# Side-chain changes in a minibinder designed against copper(I)-binding protein

The target was copper(I)-binding protein.

Target sequence: MSVSQRSIMKRRAMWGLFALMMSAGTAHAQDLEVTDAQLRLLPGDLPAAGYFTLHNAGSDAVTLSGAESAAFAMTHMHLSTEEDGMASMKSVDQLEVATDETLEFAPGGYHLMFMKRQQPLEVGDEVEVTLQFEDQPPLPVTFEVVSPASM

Starting binder sequence: QDPLELIIETFGGDQEELEEALFIYFEYLRYKHENPSEKAKKAKKKVQSYIALYLALKKKYGIDSPITQSALKQLIGALRKYVRALEEDQ

Modelled complex:
């Protein structure tokens, strides 16, 4: 009788390894690792911004070509820049991520812009956003809805 | 409801969030209005200039500095004029 108890009791670390393996296996099965995925809401039906970090642990470069979510009708990739004392924003159609490269979507740089909200959203909700690539299958990512000022 | 005033009311207590919301809204306006009038194009360029000025002053003097706060008010004023010019295009 103690065989199953012994394996369970000592295996908290091994269940952590299994859970980690299953999570890591899912992320590493596509050789792309996404962290810190956040969706920032604006009030009402105004757009939201998306931020995340993407690391390419694979052996080949990948080309990020967009994102989709059922929670919004449209999603675009944009880059904030500054040139000649003027802030600018431009659409980004594609981003190459080399082997071992980390691409950061963060305020003041690259970001997703989500438009025409299709469902109610509140801070703490989870939204599935599928990252689109030219050269591999789409990658579903869970974004956490964060921070309107109302919390 | 005026979306810009709603943003200011909602995020006015946290200037980092207000800044981000204003930038996202400005980007949305540019996306939504692909063929602006010449008046709206001029107003857009003023917003772009005040964003750059605000960010430079924030970096140099900090967000709470009176000069940075004055630049933020100028940015908001420019954004109001841009919205107004876009509405006149309709």
């Amino acid at each position: 009788m103690s065989v199953s108890q012994r394996s369970i009791m000592k295996r908290r670390a091994m269940w952590g390894l299994f859970a980690l393996m299953m999570s890591a296996g899912t992320a590493h099965a596509q050789d792309l690792e996404v962290t810190d995925a956040q969706l920032r809401l604006l009030p009402g039906d105004l757009p939201a911004a998306g931020y995340f970090t993407l690391h390419n642990a694979g052996s080949d470069a990948v080309t990020l070509s967009g994102a989709e979510s059922a929670a919004f009708a449209m999603t675009h990739m944009h880059l904030s820049t500054e040139e000649d004392g003027m802030a600018s924003m431009k659409s980004v159609d594609q981003l190459e991520v080399a082997t071992d490269e980390t691409l950061e979507f963060a305020p003041g740089g690259y970001h997703l812009m989500f438009m025409k909200r299709q469902q109610p959203l509140e801070v703490g909700d989870e939204v599935e956003v599928t990252l689109q690539f030219e050269d591999q299958p789409p990658l579903p990512v869970t974004f956490e809805v964060v921070s309107p000022a109302s919390m | 409801q005026d979306p810009l005033e709603l943003i200011i009311e909602t995020f006015g207590g946290d200037q980092e969030e207000l800044e981000e919301a204003l930038f996202i809204y400005f980007e949305y306006l540019r996306y939504k209005h692909e063929n602006p009038s010449e008046k709206a194009k001029k107003a857009k360029k003023k917003v772009q200039s005040y964003i750059a000025l605000y960010l430079a002053l924030k970096k140099k003097y900090g967000i709470d500095s009176p000069i940075t706060q004055s630049a933020l008010k100028q940015l908001i004023g420019a954004l109001r004029k841009y919205v107004r010019a876009l509405e006149e295009d309709q």

All structures and changes in binding described here were predicted computationally, and none was measured in the laboratory.

(1) The first change was Glu27→Asp, in the binder's second helix. Glu27 hydrogen-bonded to the target's His78 and His111 and lay against Met89 and Met113. By the model, the variant was more likely to bind, and it became the baseline. Asp27 still hydrogen-bonded to these histidines and touched the methionines. Nearby, binder Arg30 met target Lys90 and binder Tyr31 gained a hydrogen bond to target His76, although binder Glu17 lost its salt bridge to target Arg40. The shorter carboxylate may have let the helix settle more favorably against the histidines.

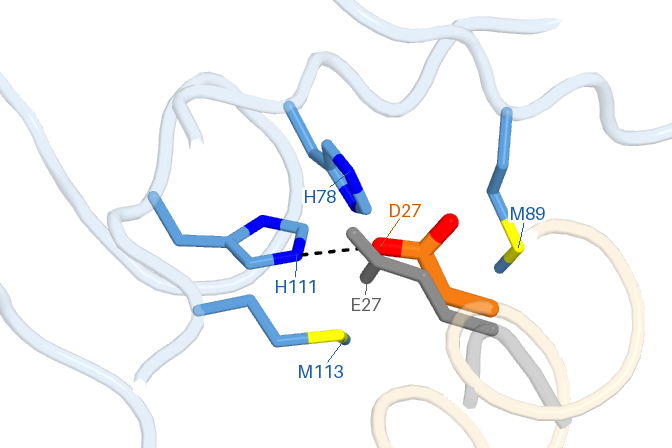
Glu27→Asp beside target His78, Met89, His111 and Met113, with the old side chain in gray, the new one in orange and target residues in blue. Dashes in these pictures mark polar contacts in a single prediction; only those that persist from model to model count as bonds in the text.

(2) Ile24→Asp altered a second-helix residue that rested on the target's Leu42 and Ala49. The change was predicted to impair binding severely. The model could no longer place the binder with confidence, so no new contacts could be assigned. Burying a charge against these nonpolar residues would probably cost the aspartate its hydration with little in return.

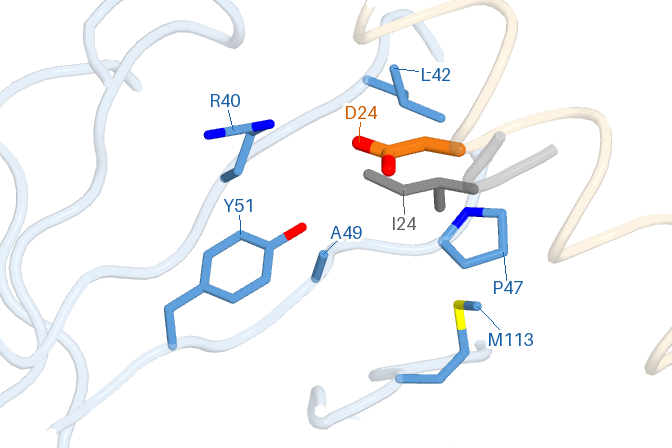
Ile24→Asp with target Arg40, Leu42, Pro47, Ala49, Tyr51 and Met113.

(3) Pro3→Ala replaced a residue near the start of the first helix that touched target Leu46. Predicted binding was essentially unchanged, and the baseline was kept. Alanine also reached Leu46, suggesting that this contact did not require the proline ring.

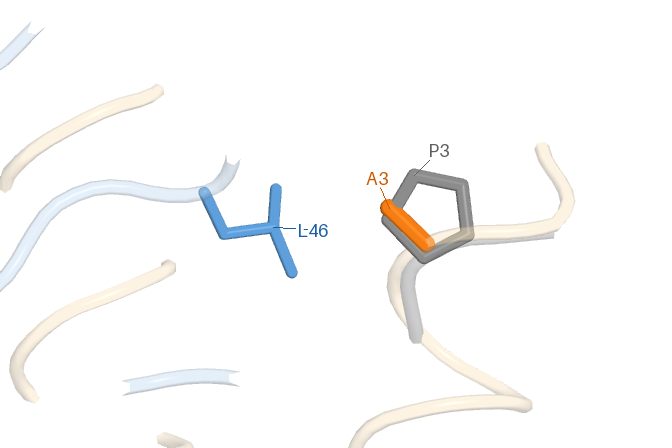
Pro3→Ala next to target Leu46.

(4) Thr10→Val was made in the first helix, where the threonine lay against target Pro43. The variant was about as likely to bind as the baseline, by the model, and was not adopted. Valine, which has a similar shape, kept the contact, so the threonine hydroxyl apparently mattered little.

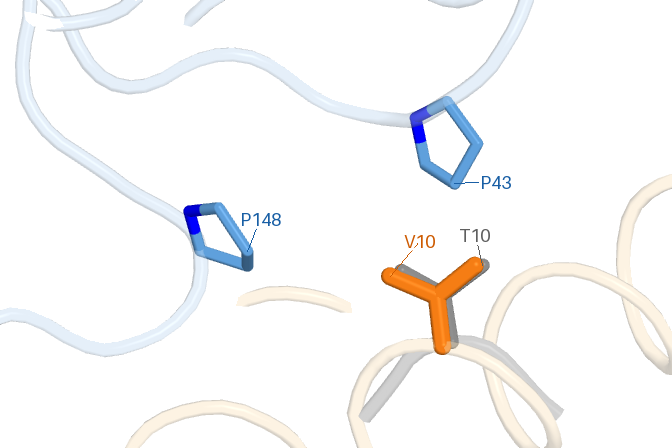
Thr10→Val with target Pro43 and Pro148.

(5) Phe26→Trp enlarged a second-helix ring that sat on target Met89. The model rated this variant less likely to bind. Trp26 found no stable contact with the target, and binder Arg30 and Ala52 lost touch with target Lys90 and Glu82, respectively. The larger indole may not have fitted where the phenyl ring met the methionine.

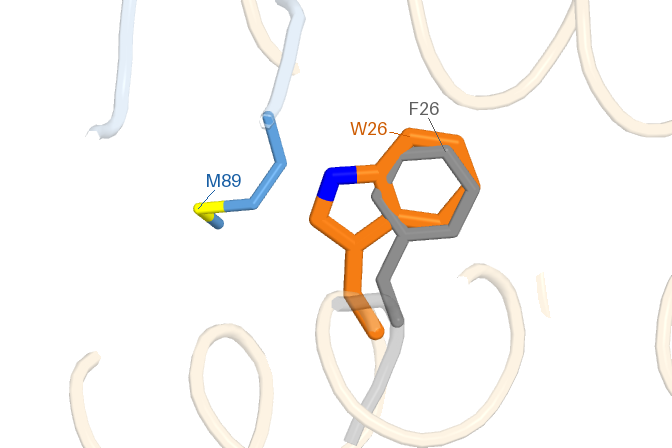
Phe26→Trp beside target Met89.

(6) Tyr25→Phe removed the hydroxyl from a second-helix residue in contact with target Leu46. This made no appreciable difference to predicted binding, and tyrosine was retained. Phe25 leaned on the same leucine, consistent with a contact supplied by the ring alone.

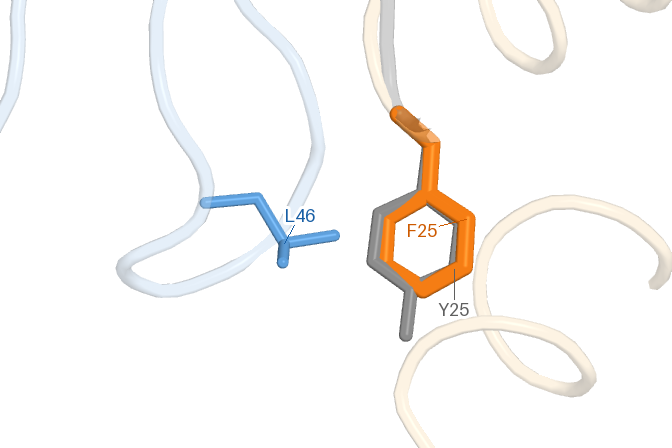
Tyr25→Phe next to target Leu46.

(7) Arg30→Asp reversed a charge in the second helix. The arginine hydrogen-bonded to the backbone of target Met89 and lay along Met89 and Lys90. The modelled likelihood of binding stayed about level, and the baseline stood. Asp30 only grazed Met89, which suggested that the arginine's contacts contributed less than their appearance implied.

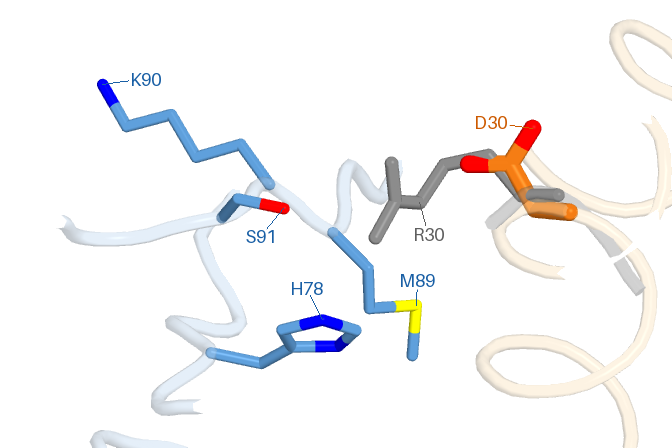
Arg30→Asp with target His78, Met89, Lys90 and Ser91.

(8) Pro3→Val returned to the first-helix proline beside target Leu46. Binding was predicted to be impaired. Val3 still touched Leu46, and binder Glu20 gained a contact with target Pro107, so the contacts did not explain the result. Since alanine was tolerated, the branched valine may have suited the start of the helix less well.

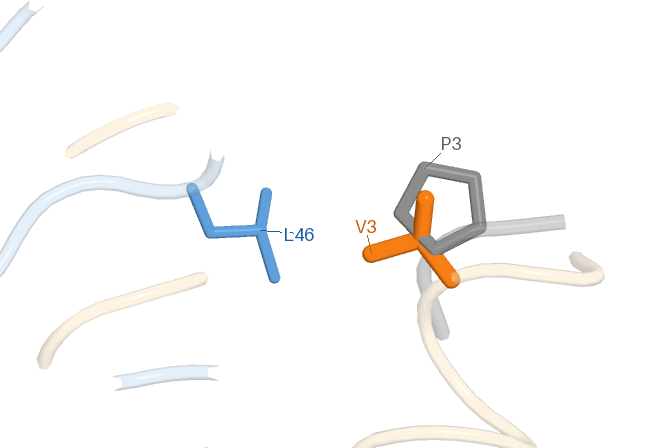
Pro3→Val beside target Leu46.

(9) Tyr28→Val shortened a second-helix side chain that spanned the target's Pro47, Met113 and Met115. By the model, the variant was far less likely to bind. Val28 touched Pro47 and Met113 but fell short of Met115, and binder Phe11 lost target Leu42. A broad ring was probably needed to cover this nonpolar patch.

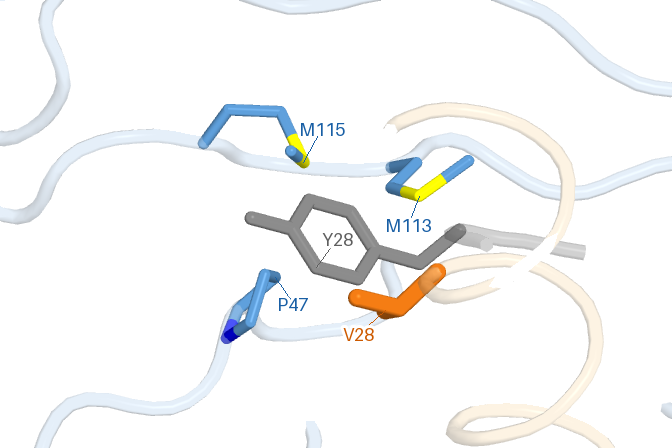
Tyr28→Val with target Pro47, Met113 and Met115.

(10) Asp27→Gln substituted an amide for the carboxylate that hydrogen-bonded to target His78 and His111. A large loss of binding was predicted. Gln27 kept the bond to His78 but not to His111, and binder Tyr28, Arg30 and Gln48 lost contacts with target Met113, Lys90 and Ala87, respectively. Glutamate, of similar length, had bonded to His111 as well, so the likelier cause was the loss of the charged carboxylate, whose oxygens can each accept hydrogen bonds.

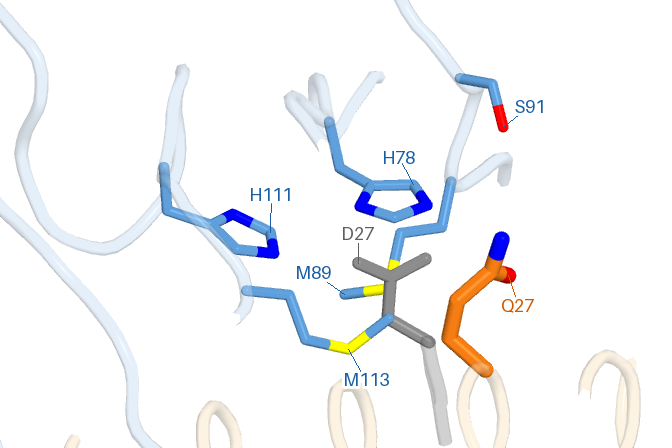
Asp27→Gln among target His78, Met89, Ser91, His111 and Met113.

(11) Tyr31→Phe and Lys59→Arg were introduced together. Tyr31, in the second helix, hydrogen-bonded to target His76 and lay against His76, His78 and Met115, while Lys59, in the third, had no lasting target contact. The pair was predicted to improve binding and was carried into the baseline. Phe31 gave up the hydrogen bond but kept the ring contacts, and Arg59 formed a salt bridge with target Glu82. The new charge pair, a more nonpolar ring or both could have helped, as neither change was tested alone.

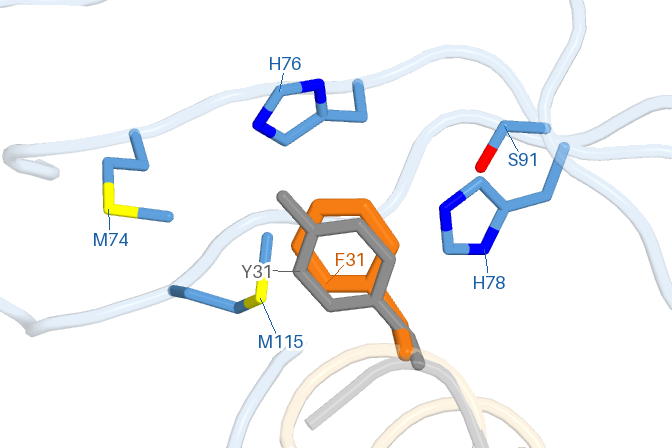
Tyr31→Phe with target Met74, His76, His78, Ser91 and Met115.

(12) Leu6→Met exchanged a first-helix residue that contacted target Pro43. The model saw little difference in binding, and leucine stayed. Met6 made the same contact, suggesting that either aliphatic side chain could serve.

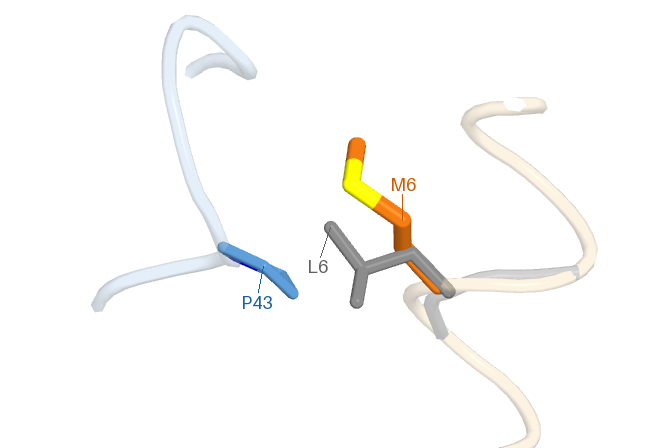
Leu6→Met next to target Pro43.

(13) Phe31→Leu removed the ring that rested on target His76, His78 and Met115. This variant was less likely to bind, by the model. Leu31 touched the histidines but missed Met115, and binder Glu17 and Glu20 lost hydrogen bonds to target Ser147 and the Ala149 backbone, respectively. As at position 28, the smaller side chain's failure to reach Met115 may have weakened the interface.

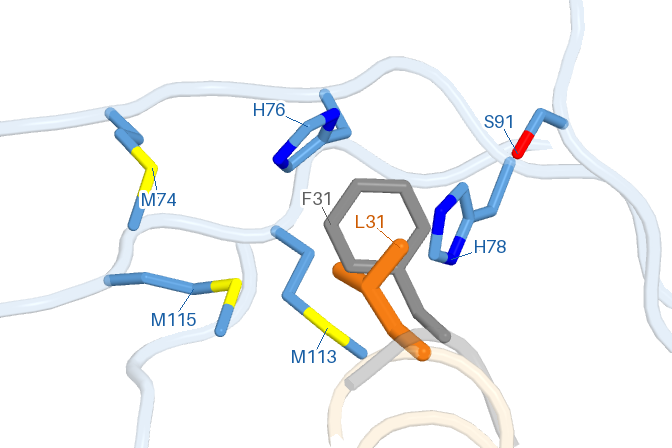
Phe31→Leu with target Met74, His76, His78, Ser91, Met113 and Met115.

(14) Leu6→Tyr was combined with Phe23→Tyr. Leu6 lay on target Pro43, and Phe23, in the second helix, only brushed target Met89. Together the changes were predicted to impair binding. Each tyrosine kept its predecessor's contact, so the contacts offered no explanation, and neither change could be singled out.

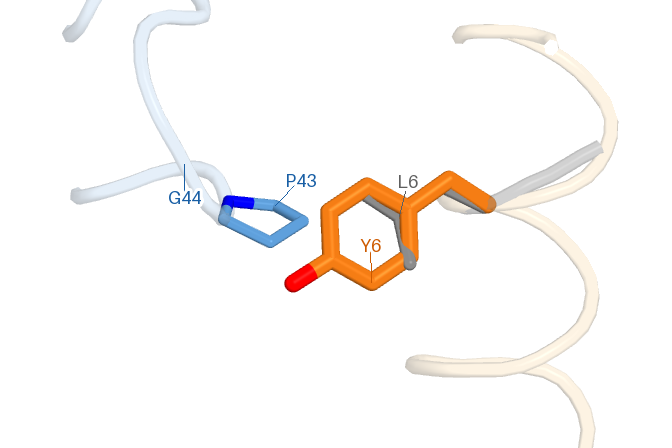
Leu6→Tyr beside target Pro43 and Gly44.

(15) Ala52→Gly removed a third-helix methyl group that pressed against target Gly85 and Met86. The model judged the variant more likely to bind, and it became the baseline. Gly52 only skimmed target Glu82, Gly85 and Ala87. No firm new contact accounted for the gain, but losing the methyl may have relieved crowding against this stretch of the target.

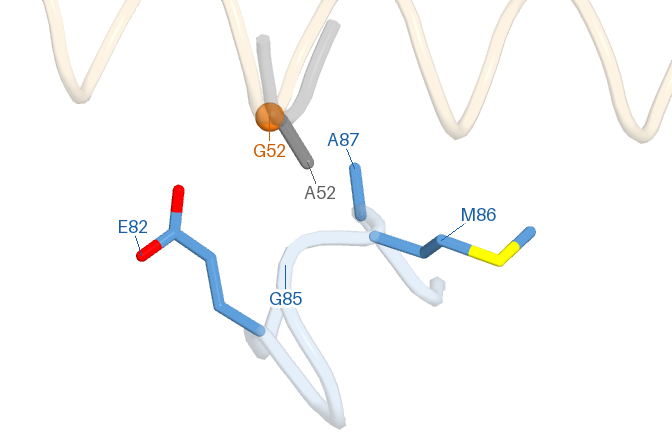
Ala52→Gly with target Glu82, Gly85, Met86 and Ala87.

(16) Ala21→Met and Arg30→Glu were both made in the second helix. Ala21 lightly touched target Leu42 and Pro148, and Arg30 contacted target Met89 and Lys90, with a hydrogen bond to the Met89 backbone. Impaired binding was predicted for the pair. Met21 settled on Leu42, whereas Glu30 scarcely reached Met89. Binder Ile7 gained contacts with target Leu42 and Pro43, but binder Phe11 lost Leu42 and binder Glu17 lost its bond to target Ser147. Because aspartate had been tolerated at position 30, crowding by the methionine was plausible, though the changes were not separated.

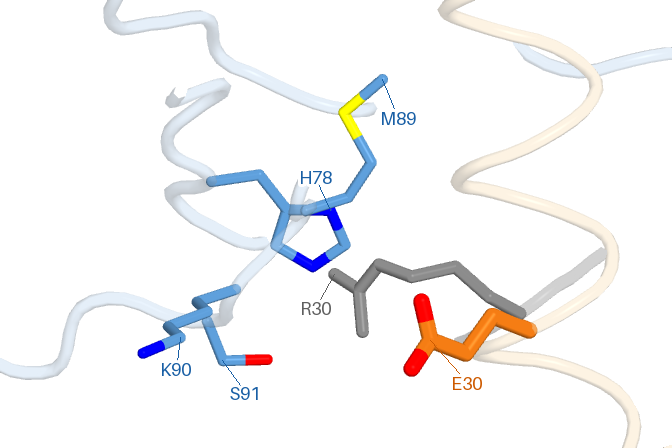
Arg30→Glu with target His78, Met89, Lys90 and Ser91.

The best design was variant 15, which carried Glu27→Asp, Tyr31→Phe, Ala52→Gly and Lys59→Arg. By the model, it was far more likely to bind than the starting design, and its interface was predicted with confidence.

Final binder sequence: QDPLELIIETFGGDQEELEEALFIYFDYLRFKHENPSEKAKKAKKKVQSYIGLYLALKRKYGIDSPITQSALKQLIGALRKYVRALEEDQ

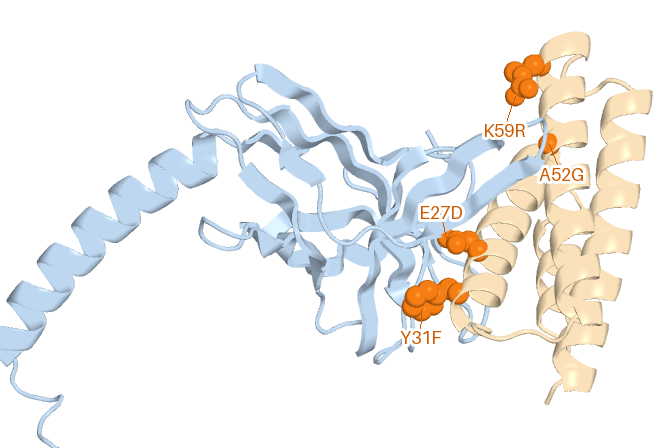
The final complex, with the target in pale blue, the binder in pale orange and side chains that differ from the start as orange spheres.

The predictions favored an interface centered on the binder's second helix. They called for a carboxylate at position 27, preferably aspartate, facing target His78 and His111, and a nonpolar residue at 24 over target Leu42 and Ala49. Aromatic rings at 28 and 31 reached target Met115, and phenylalanine at 26 suited target Met89. In the third helix, glycine was preferred at 52, near target Gly85, and arginine at 59, opposite target Glu82, belonged to a favorable pair of changes. Binder Glu20 bonded to target Arg40 and Tyr51, and binder Gln48 to the backbone of target Ala87, but neither was varied. Positions 6, 10 and 25 accepted conservative replacements, 3 accepted alanine and 30 accepted aspartate. The predictions argued most strongly against aspartate at 24, glutamine at 27 and valine at 28, and also against valine at 3, tryptophan at 26 and leucine at 31.